# Reading a nanobody interface, swap by swap

The starting design is a 120-residue nanobody modelled against ribosomal-protein-serine acetyltransferase from Bacillales, possibly just one domain of it. All structures and binding outcomes here come from computation, not experiment.

Target sequence: MSENAQGNGIITKCIQSLTRYLFDEMKLNRIEIQCAAGNTKSIKVPERLGFTAEGIKKDGQWLHDHYEDIVIYSLLEKDWRKMFGNL

Starting nanobody: QVQLQESGGGLVQAGGSLRLSCAASGSIFLLSNVGWYRQAPGKEREQVAGISRDGTPYYADSVKGRFTISRDNDTVYLQMNSLKPEDTAVYYCAASFRFEFMEPLELKYWGQGTQVTVSS

Backbone model:
Amino acid sequence: MSENAQGNGIITKCIQSLTRYLFDEMKLNRIEIQCAAGNTKSIKVPERLGFTAEGIKKDGQWLHDHYEDIVIYSLLEKDWRKMFGNL
Amino acid sequence: QVQLQESGGGLVQAGGSLRLSCAASGSIFLLSNVGWYRQAPGKEREQVAGISRDGTPYYADSVKGRFTISRDNDTVYLQMNSLKPEDTAVYYCAASFRFEFMEPLELKYWGQGTQVTVSS
């Protein structure tokens, strides 16, 4: 198992736990994940957890020597509960 | 049920002051970075201030010297002094977690907003 796959799994589990707390305990309706469009590993996390890409903030983040586009993912409580709420 | 609760907005004369509050139930908010954003009609939402979980503040140039962000347990405050008509906007509180273990991403959640109107 590569280090990237192991680290991605840990982040996914952390976000899974936070998402449940945010929807169940804090009663939020909607949460977002934002990450760089060119970061192919990070975009798998929101995709795996059922988030939907809603848009791109062009040149949304400066990284040392260039701007990066930022993908905005969202998840509604009702959709999350249909997919994961019984776990 | 609202989870991030903004309060303290209202109508104020130019040169006046307002203090916004952002509160959430639960200890997870204490571990979040928190930012204040504003959106005027027809404009994009912009961050005006932020405070990391360790207490380090950030301010946009347009408000530096006039706004002060602080946090106290479950509440984050934005003290807004010397208000100008161009500060008129809906102000939103947002909390976030940044994950940088292997690849950076940010989980973010928002309040519903509070109106600030500065009359000339």
């Amino acid at each position: 198992m590569s280090e990237n796959a192991q680290g991605n799994g840990i982040i996914t589990k952390c976000i899974q736990s936070l998402t449940r707390y945010l929807f169940d305990e804090m009663k939020l309706n909607r949460i977002e994940i934002q990450c760089a469009a060119g970061n192919t590993k990070s975009i798998k996390v929101p995709e795996r957890l059922g988030f939907t890409a809603e848009g791109i903030k062009k040149d949304g983040q400066w990284l040392h020597d260039h701007y990066e586009d930022i993908v905005i993912y969202s998840l509604l409580e009702k959709d999350w509960r249909k997919m994961f709420g019984n776990l | 049920q609202v989870q991030l609760q903004e309060s303290g907005g209202g109508l104020v004369q130019a040169g006046g002051s307002l203090r916004l509050s952002c509160a959430a139930s639960g200890s997870i908010f204490l571990l979040s970075n928190v930012g204040w954003y504003r959106q005027a009609p027809g404009k994009e939402r912009e961050q005006v201030a932020g405070i990391s979980r360790d207490g380090t503040p950030y301010y946009a140039d347009s408000v530096k010297g006039r706004f002060t962000i602080s946090r106290d347990n479950d509440t984050v405050y934005l003290q807004m002094n010397s208000l100008k008509p161009e500060d008129t906007a809906v102000y939103y509180c947002a909390a976030s977690f940044r994950f940088e273990f292997m690849e950076p991403l940010e989980l973010k959640y928002w309040g519903q907003g509070t109106q600030v109107t500065v009359s000339s």

Numbering runs sequentially along each chain, without an antibody scheme. The nanobody binds mainly through its CDR3 loop, whose Glu106 and Lys108 form backbone hydrogen bonds with the target strand at Gln34 and Glu32. Nearby side chains meet a hydrophobic surface that includes the target's Ile15, Leu18, Leu22 and Ile33. Each variant is compared with the parent sequence, the best design so far.

## 1. What does Ile28→Leu + Phe99→Met do?

Predicted affinity decreases. In CDR1, Leu28 keeps the target's Leu18 and Tyr21 and adds Leu22. In CDR3, however, Met99 gives up target Ile11, and the binder's Leu105 loses Ile15. Thinner coverage of this helix may outweigh the gain.

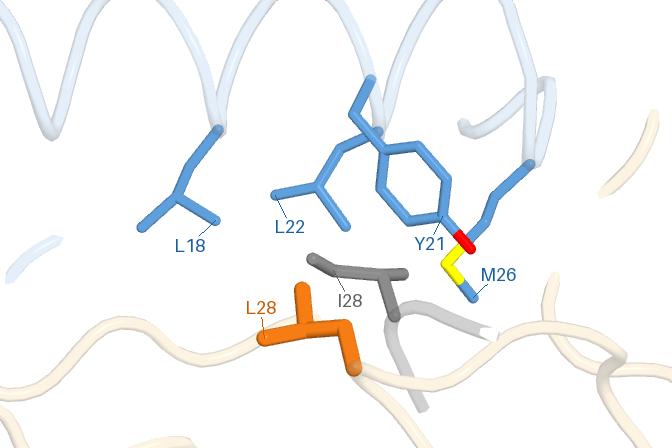
Ile28→Leu near target Leu18, Tyr21 and Leu22, with the old side chain gray, the new one orange and target residues blue. Here and below, any dashes link polar atoms that lie close in one sampled model; some don't hold up in repeat predictions, and the text doesn't count them.

## 2. How does Leu107→His + Tyr109→Arg fare?

It ranks far lower, with no reliable binding mode. In the parent, Leu107 touches target Ile33, while Tyr109 covers Leu22, Met26 and Leu28. Polar or charged replacements probably suit these greasy surfaces poorly.

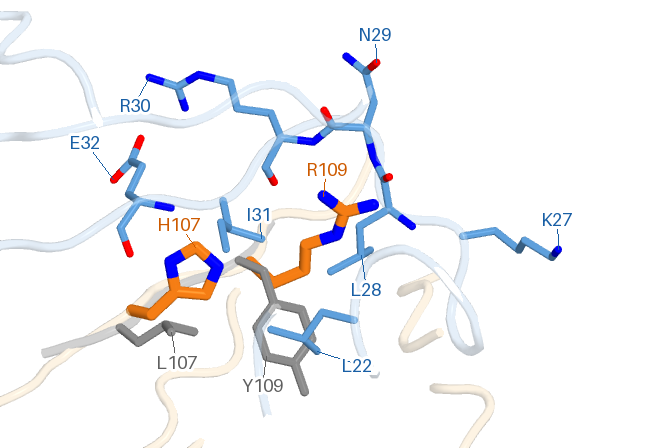
Leu107→His + Tyr109→Arg, laid onto the parent's pose, near target Leu22, Leu28 and Ile31.

## 3. What follows from Leu105→Phe?

Predicted affinity increases. The ring keeps leucine's contacts with target Ile15, Ile33 and Val45 and adds Cys35, Ser42 and Pro46, apparently filling the space between helices and strand more fully. The binder's Pro104 also gains a backbone hydrogen bond with target Ala36. This variant becomes the parent sequence.

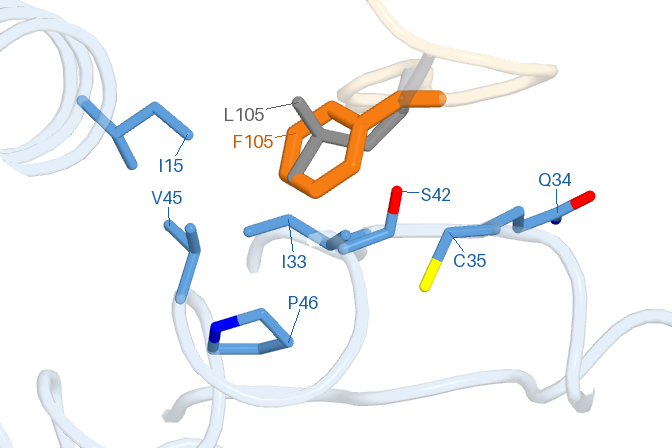
Leu105→Phe among target Ile15, Ile33, Cys35, Val45 and Pro46.

## 4. What about Phe105→Ile + Leu107→Phe + Tyr109→Asn?

The calculation strongly disfavors it and cannot place the binder with confidence. Ile105 offers the pocket less bulk, Phe107 may crowd target Leu18, Leu22 and Ile33, and Asn109 removes an aromatic cover. Any of these could be responsible.

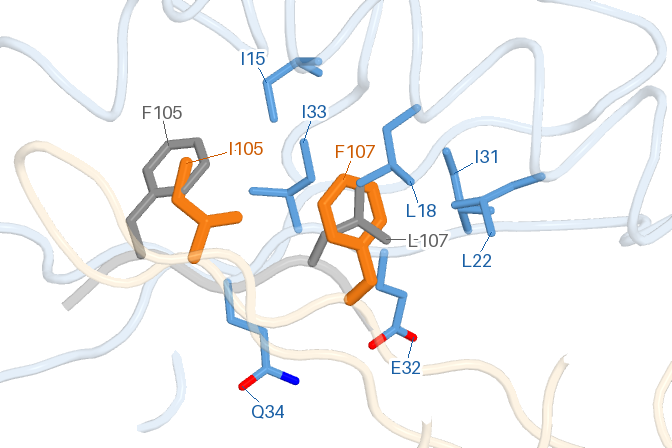
Phe105→Ile and Leu107→Phe near target Ile15, Leu18, Leu22 and Ile33.

## 5. Where does Glu103→Leu rank?

It ranks lower. Glu103 has no consistent contact in this parent, whereas leucine reaches target Ile11 and Ser42. Yet the binder's Met102 loses Ser42, and Pro104 loses its backbone bond with Ala36. The new contacts seem to come at the cost of the loop's fit.

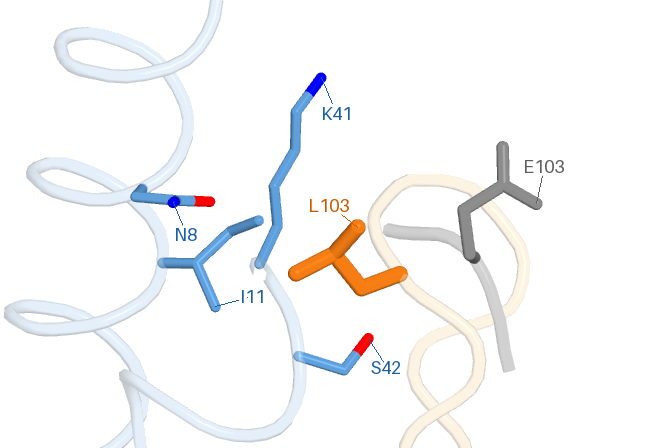
Glu103→Leu near target Ile11 and Ser42, with the old binder laid onto the new pose.

## 6. What does Leu30→Arg + Phe101→Glu + Pro104→Tyr bring?

The calculation favors it. Position 30 makes no lasting contact either way, and Glu101 touches target Ile11 as phenylalanine did. Tyr104 keeps the Ala36 backbone bond and trades proline's contacts with Ala36 and Leu63 for Gln34, Cys35, Gln61 and Ile70. That broader footprint is the likeliest cause, though it is not tested alone. All three swaps carry forward.

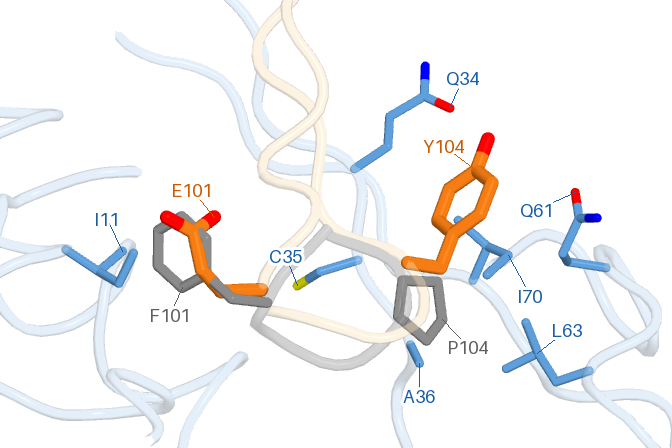
Pro104→Tyr and Phe101→Glu with target Ile11, Gln34, Ala36, Gln61 and Ile70.

## 7. How does Tyr104→Ser + Leu107→Lys compare?

Predicted affinity decreases sharply, and the pose becomes uncertain. Serine is too short to span the tyrosine's surface, and lysine brings charge to where leucine meets target Leu18 and Ile33. Both plausibly contribute.

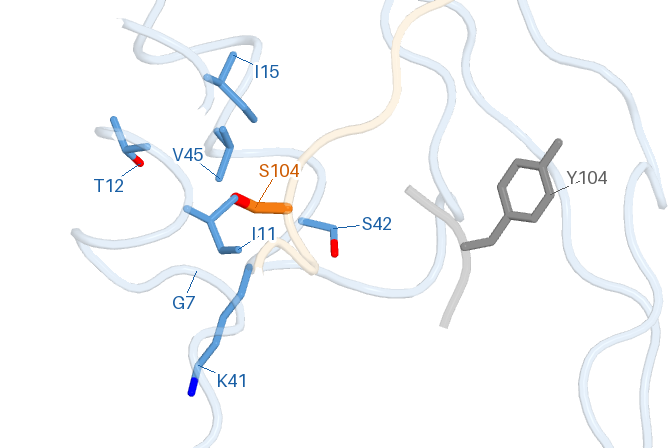
Tyr104→Ser, laid onto the parent's pose, with target Ile11, Ile15 and Ser42.

## 8. What comes of Tyr104→Lys + Phe105→Val + Leu107→Asn?

This variant ranks far lower and finds no dependable placement. It removes the rings that meet the target around Cys35 and puts an amide at the hydrophobic position 107, probably sacrificing too much nonpolar contact.

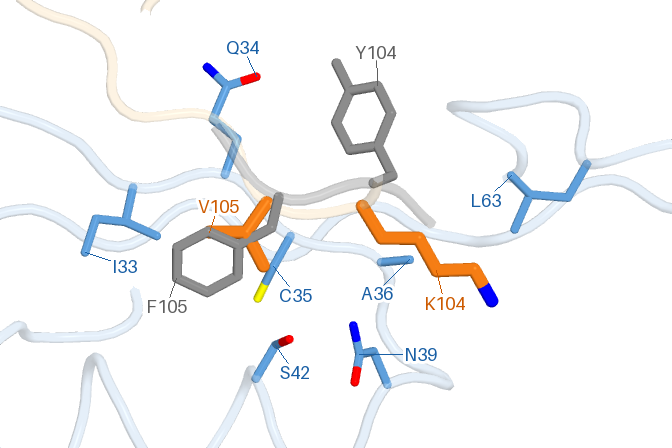
Tyr104→Lys and Phe105→Val near target Ile33, Cys35 and Ala36.

## 9. And Gly26→Ala + Phe99→Trp + Leu107→Asp?

It is heavily disfavored by the calculation, with the binding mode unresolved. The parent's Gly26 only grazes target Tyr21, and Phe99 rests on Ile15. Burying aspartate against target Leu18 and Ile33 would be costly, making it the main suspect, though the bulkier Trp99 may also matter.

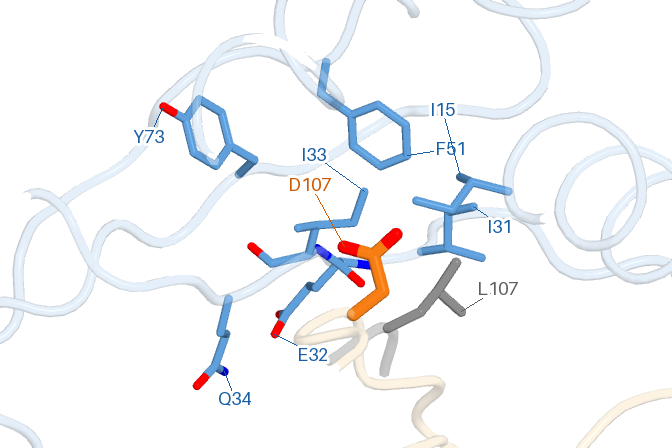
Leu107→Asp, laid onto the parent's pose, near target Ile15, Ile31 and Ile33.

## 10. What happens with Phe99→Tyr + Met102→Ile + Tyr109→Arg?

Predicted affinity decreases steeply, and no trustworthy pose emerges. The swaps alter residues touching target Ile15 (Phe99), Ile11 and Ser42 (Met102), and the Leu22 patch (Tyr109). Arg109 also appears in variant 2, which suggests, without proving, that this patch dislikes charge.

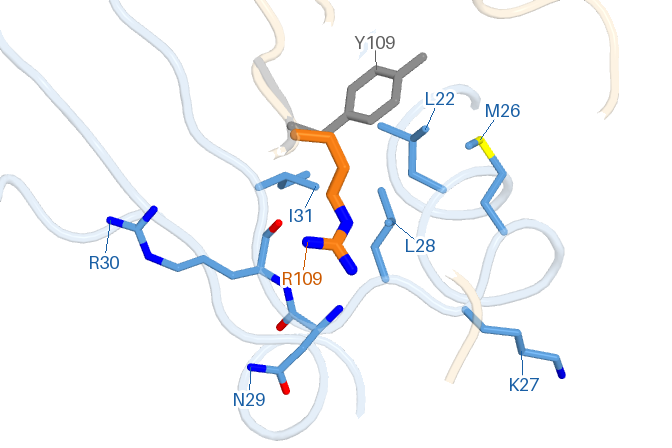
Tyr109→Arg, laid onto the parent's pose, near target Leu22, Met26 and Leu28.

## 11. How does Phe105→Trp + Glu106→Asp do?

It ranks lower. Asp106 preserves the backbone bond with target Gln34. Trp105 gains a hydrogen bond to the Ser42 backbone but loses Val45, and the binder's Tyr104 loses Gln34. Tryptophan may be too large for this pocket.

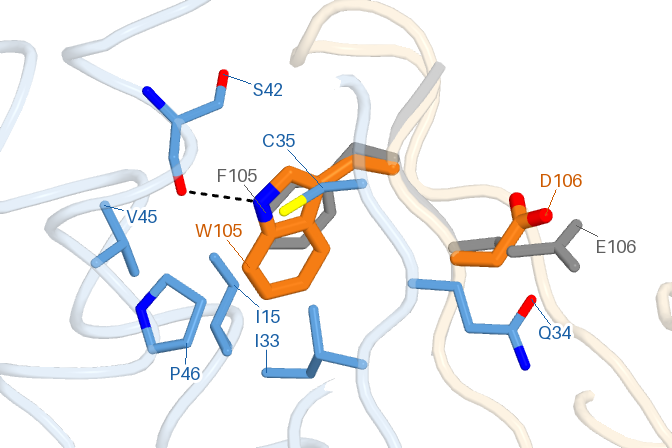
Phe105→Trp + Glu106→Asp with target Ile33, Gln34, Ser42 and Val45.

## 12. What does Met102→Gln + Leu107→Met + Tyr109→Trp change?

Predicted affinity stays about level. Gln102 lets go of target Ile11 and Ser42, while Met107 keeps Leu18 and Ile33 and adds Ile15, Leu22 and Ile31. Trp109 holds Leu22 and Leu28 but not Met26. Gains and losses may cancel, and the parent sequence stays.

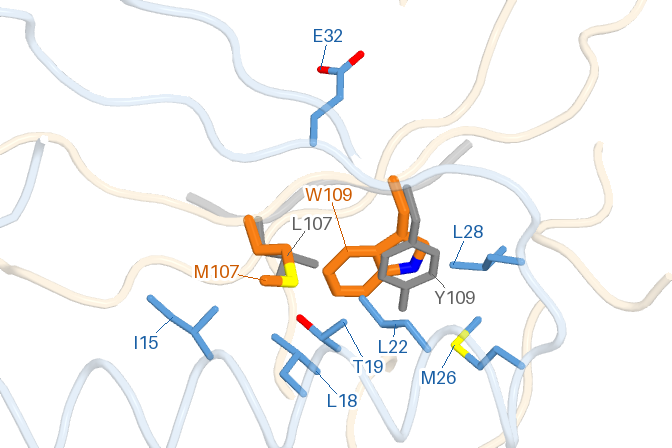
Leu107→Met and Tyr109→Trp near target Ile15, Leu18, Leu22 and Leu28.

## 13. Where does Phe99→Leu + Glu101→Asn + Glu103→Ser land?

The calculation disfavors it. Leu99 keeps target Ile15 and adds Ile11, from which Asn101 largely withdraws. Glu103, which in this parent touches target Leu63 and hydrogen-bonds to His64, gives way to a serine bonded to Asn39. These exchanges do not clearly explain the decline.

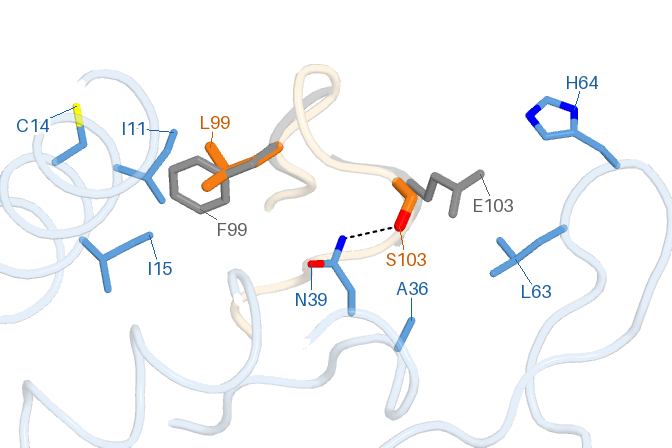
Phe99→Leu and Glu103→Ser with target Ile11, Ile15, Asn39 and His64.

## 14. What is the effect of Tyr104→Asp + Phe105→Trp?

It ranks far lower. Asp104 hydrogen-bonds to target Asn39 and Ser42 but forfeits the Ala36 backbone bond and tyrosine's whole footprint. Trp105 bonds to Ser42 and loses Cys35. The drop exceeds that of variant 11, which also has Trp105, suggesting that the new polar bonds cannot replace Tyr104.

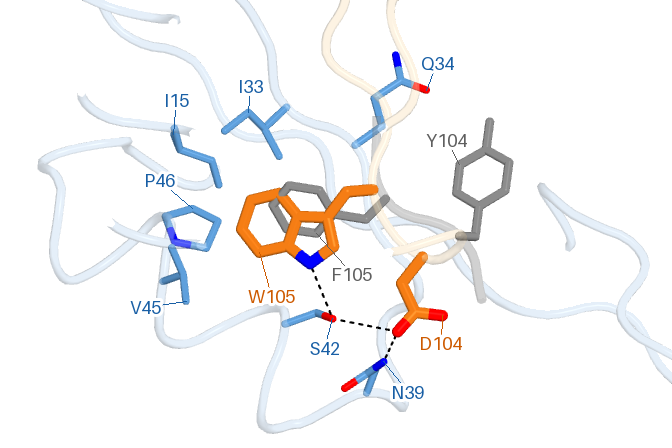
Tyr104→Asp + Phe105→Trp near target Ile33, Gln34, Asn39 and Ser42.

## 15. What does Lys108→Ile do?

The ranking is essentially unchanged. The backbone bond with target Glu32 persists, isoleucine adds contact with Gln34, and the binder's Phe97 reaches Leu18. Position 108 seems to work chiefly through its backbone. The swap is not adopted here.

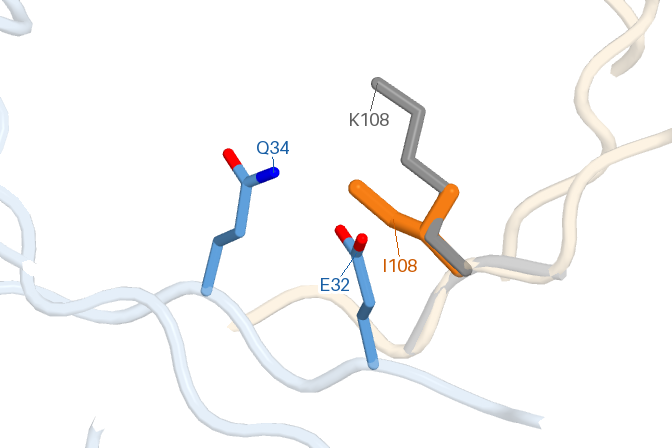
Lys108→Ile beside target Glu32 and Gln34.

## 16. How does Glu103→Gly + Lys108→Ile fare?

Predicted affinity increases. Ile108 repeats its previous contacts. Gly103 gives up target Leu63 and His64 and only brushes Asn39, but the binder's Met102 gains a backbone hydrogen bond to Asn39. Since Ile108 alone is neutral, glycine appears to make the difference, at least alongside it, perhaps by letting the loop bend more easily. Both swaps are kept.

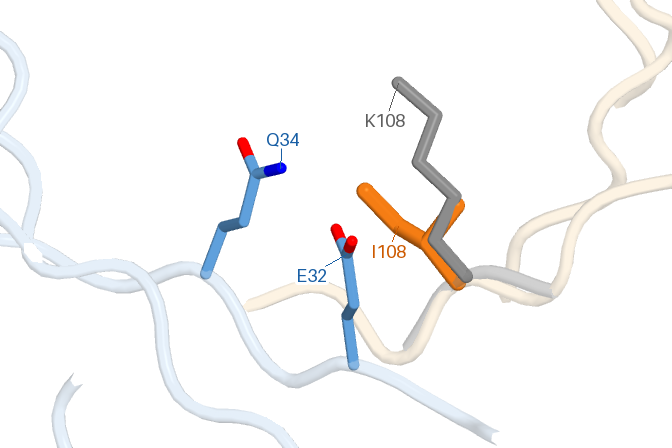
Lys108→Ile beside target Glu32 and Gln34 in variant 16.

## What this target wants

Variant 16 is the best design overall, ranking far higher than the start with a confidently predicted interface. It carries Leu30→Arg + Phe101→Glu + Glu103→Gly + Pro104→Tyr + Leu105→Phe + Lys108→Ile.

Final nanobody: QVQLQESGGGLVQAGGSLRLSCAASGSIFRLSNVGWYRQAPGKEREQVAGISRDGTPYYADSVKGRFTISRDNDTVYLQMNSLKPEDTAVYYCAASFRFEEMGYFELIYWGQGTQVTVSS

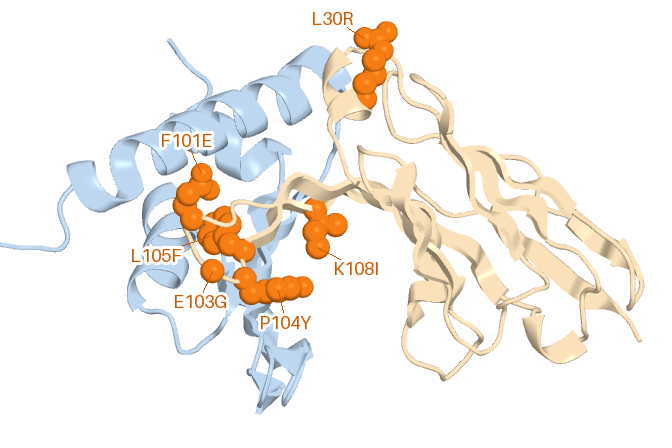
The final complex, target pale blue and binder pale orange, with side chains that differ from the start as orange spheres.

The predictions favor a CDR3 whose backbone at 104, 106 and 108 pairs with target Ala36, Gln34 and Glu32, flanked by well-fitted hydrophobic side chains. Binder position 105 does best with phenylalanine, between target Ile15, Ile33 and Val45. Tyrosine suits 104, reaching target Gln61 and Ile70. Position 107 appears to need leucine or methionine against target Leu18 and Ile33, and 109 an aromatic ring over Leu22 and Leu28. Phe99 and Met102 help cover target Ile11 and Ile15, while glycine suits the turn at 103.

The calculation disfavors variants with polar or charged residues at 107 or 109, serine, lysine or aspartate at 104, or smaller or bulkier side chains than phenylalanine at 105, though most of this evidence comes from combined swaps. It also argues against adding contacts that cost the loop its backbone hydrogen bonds.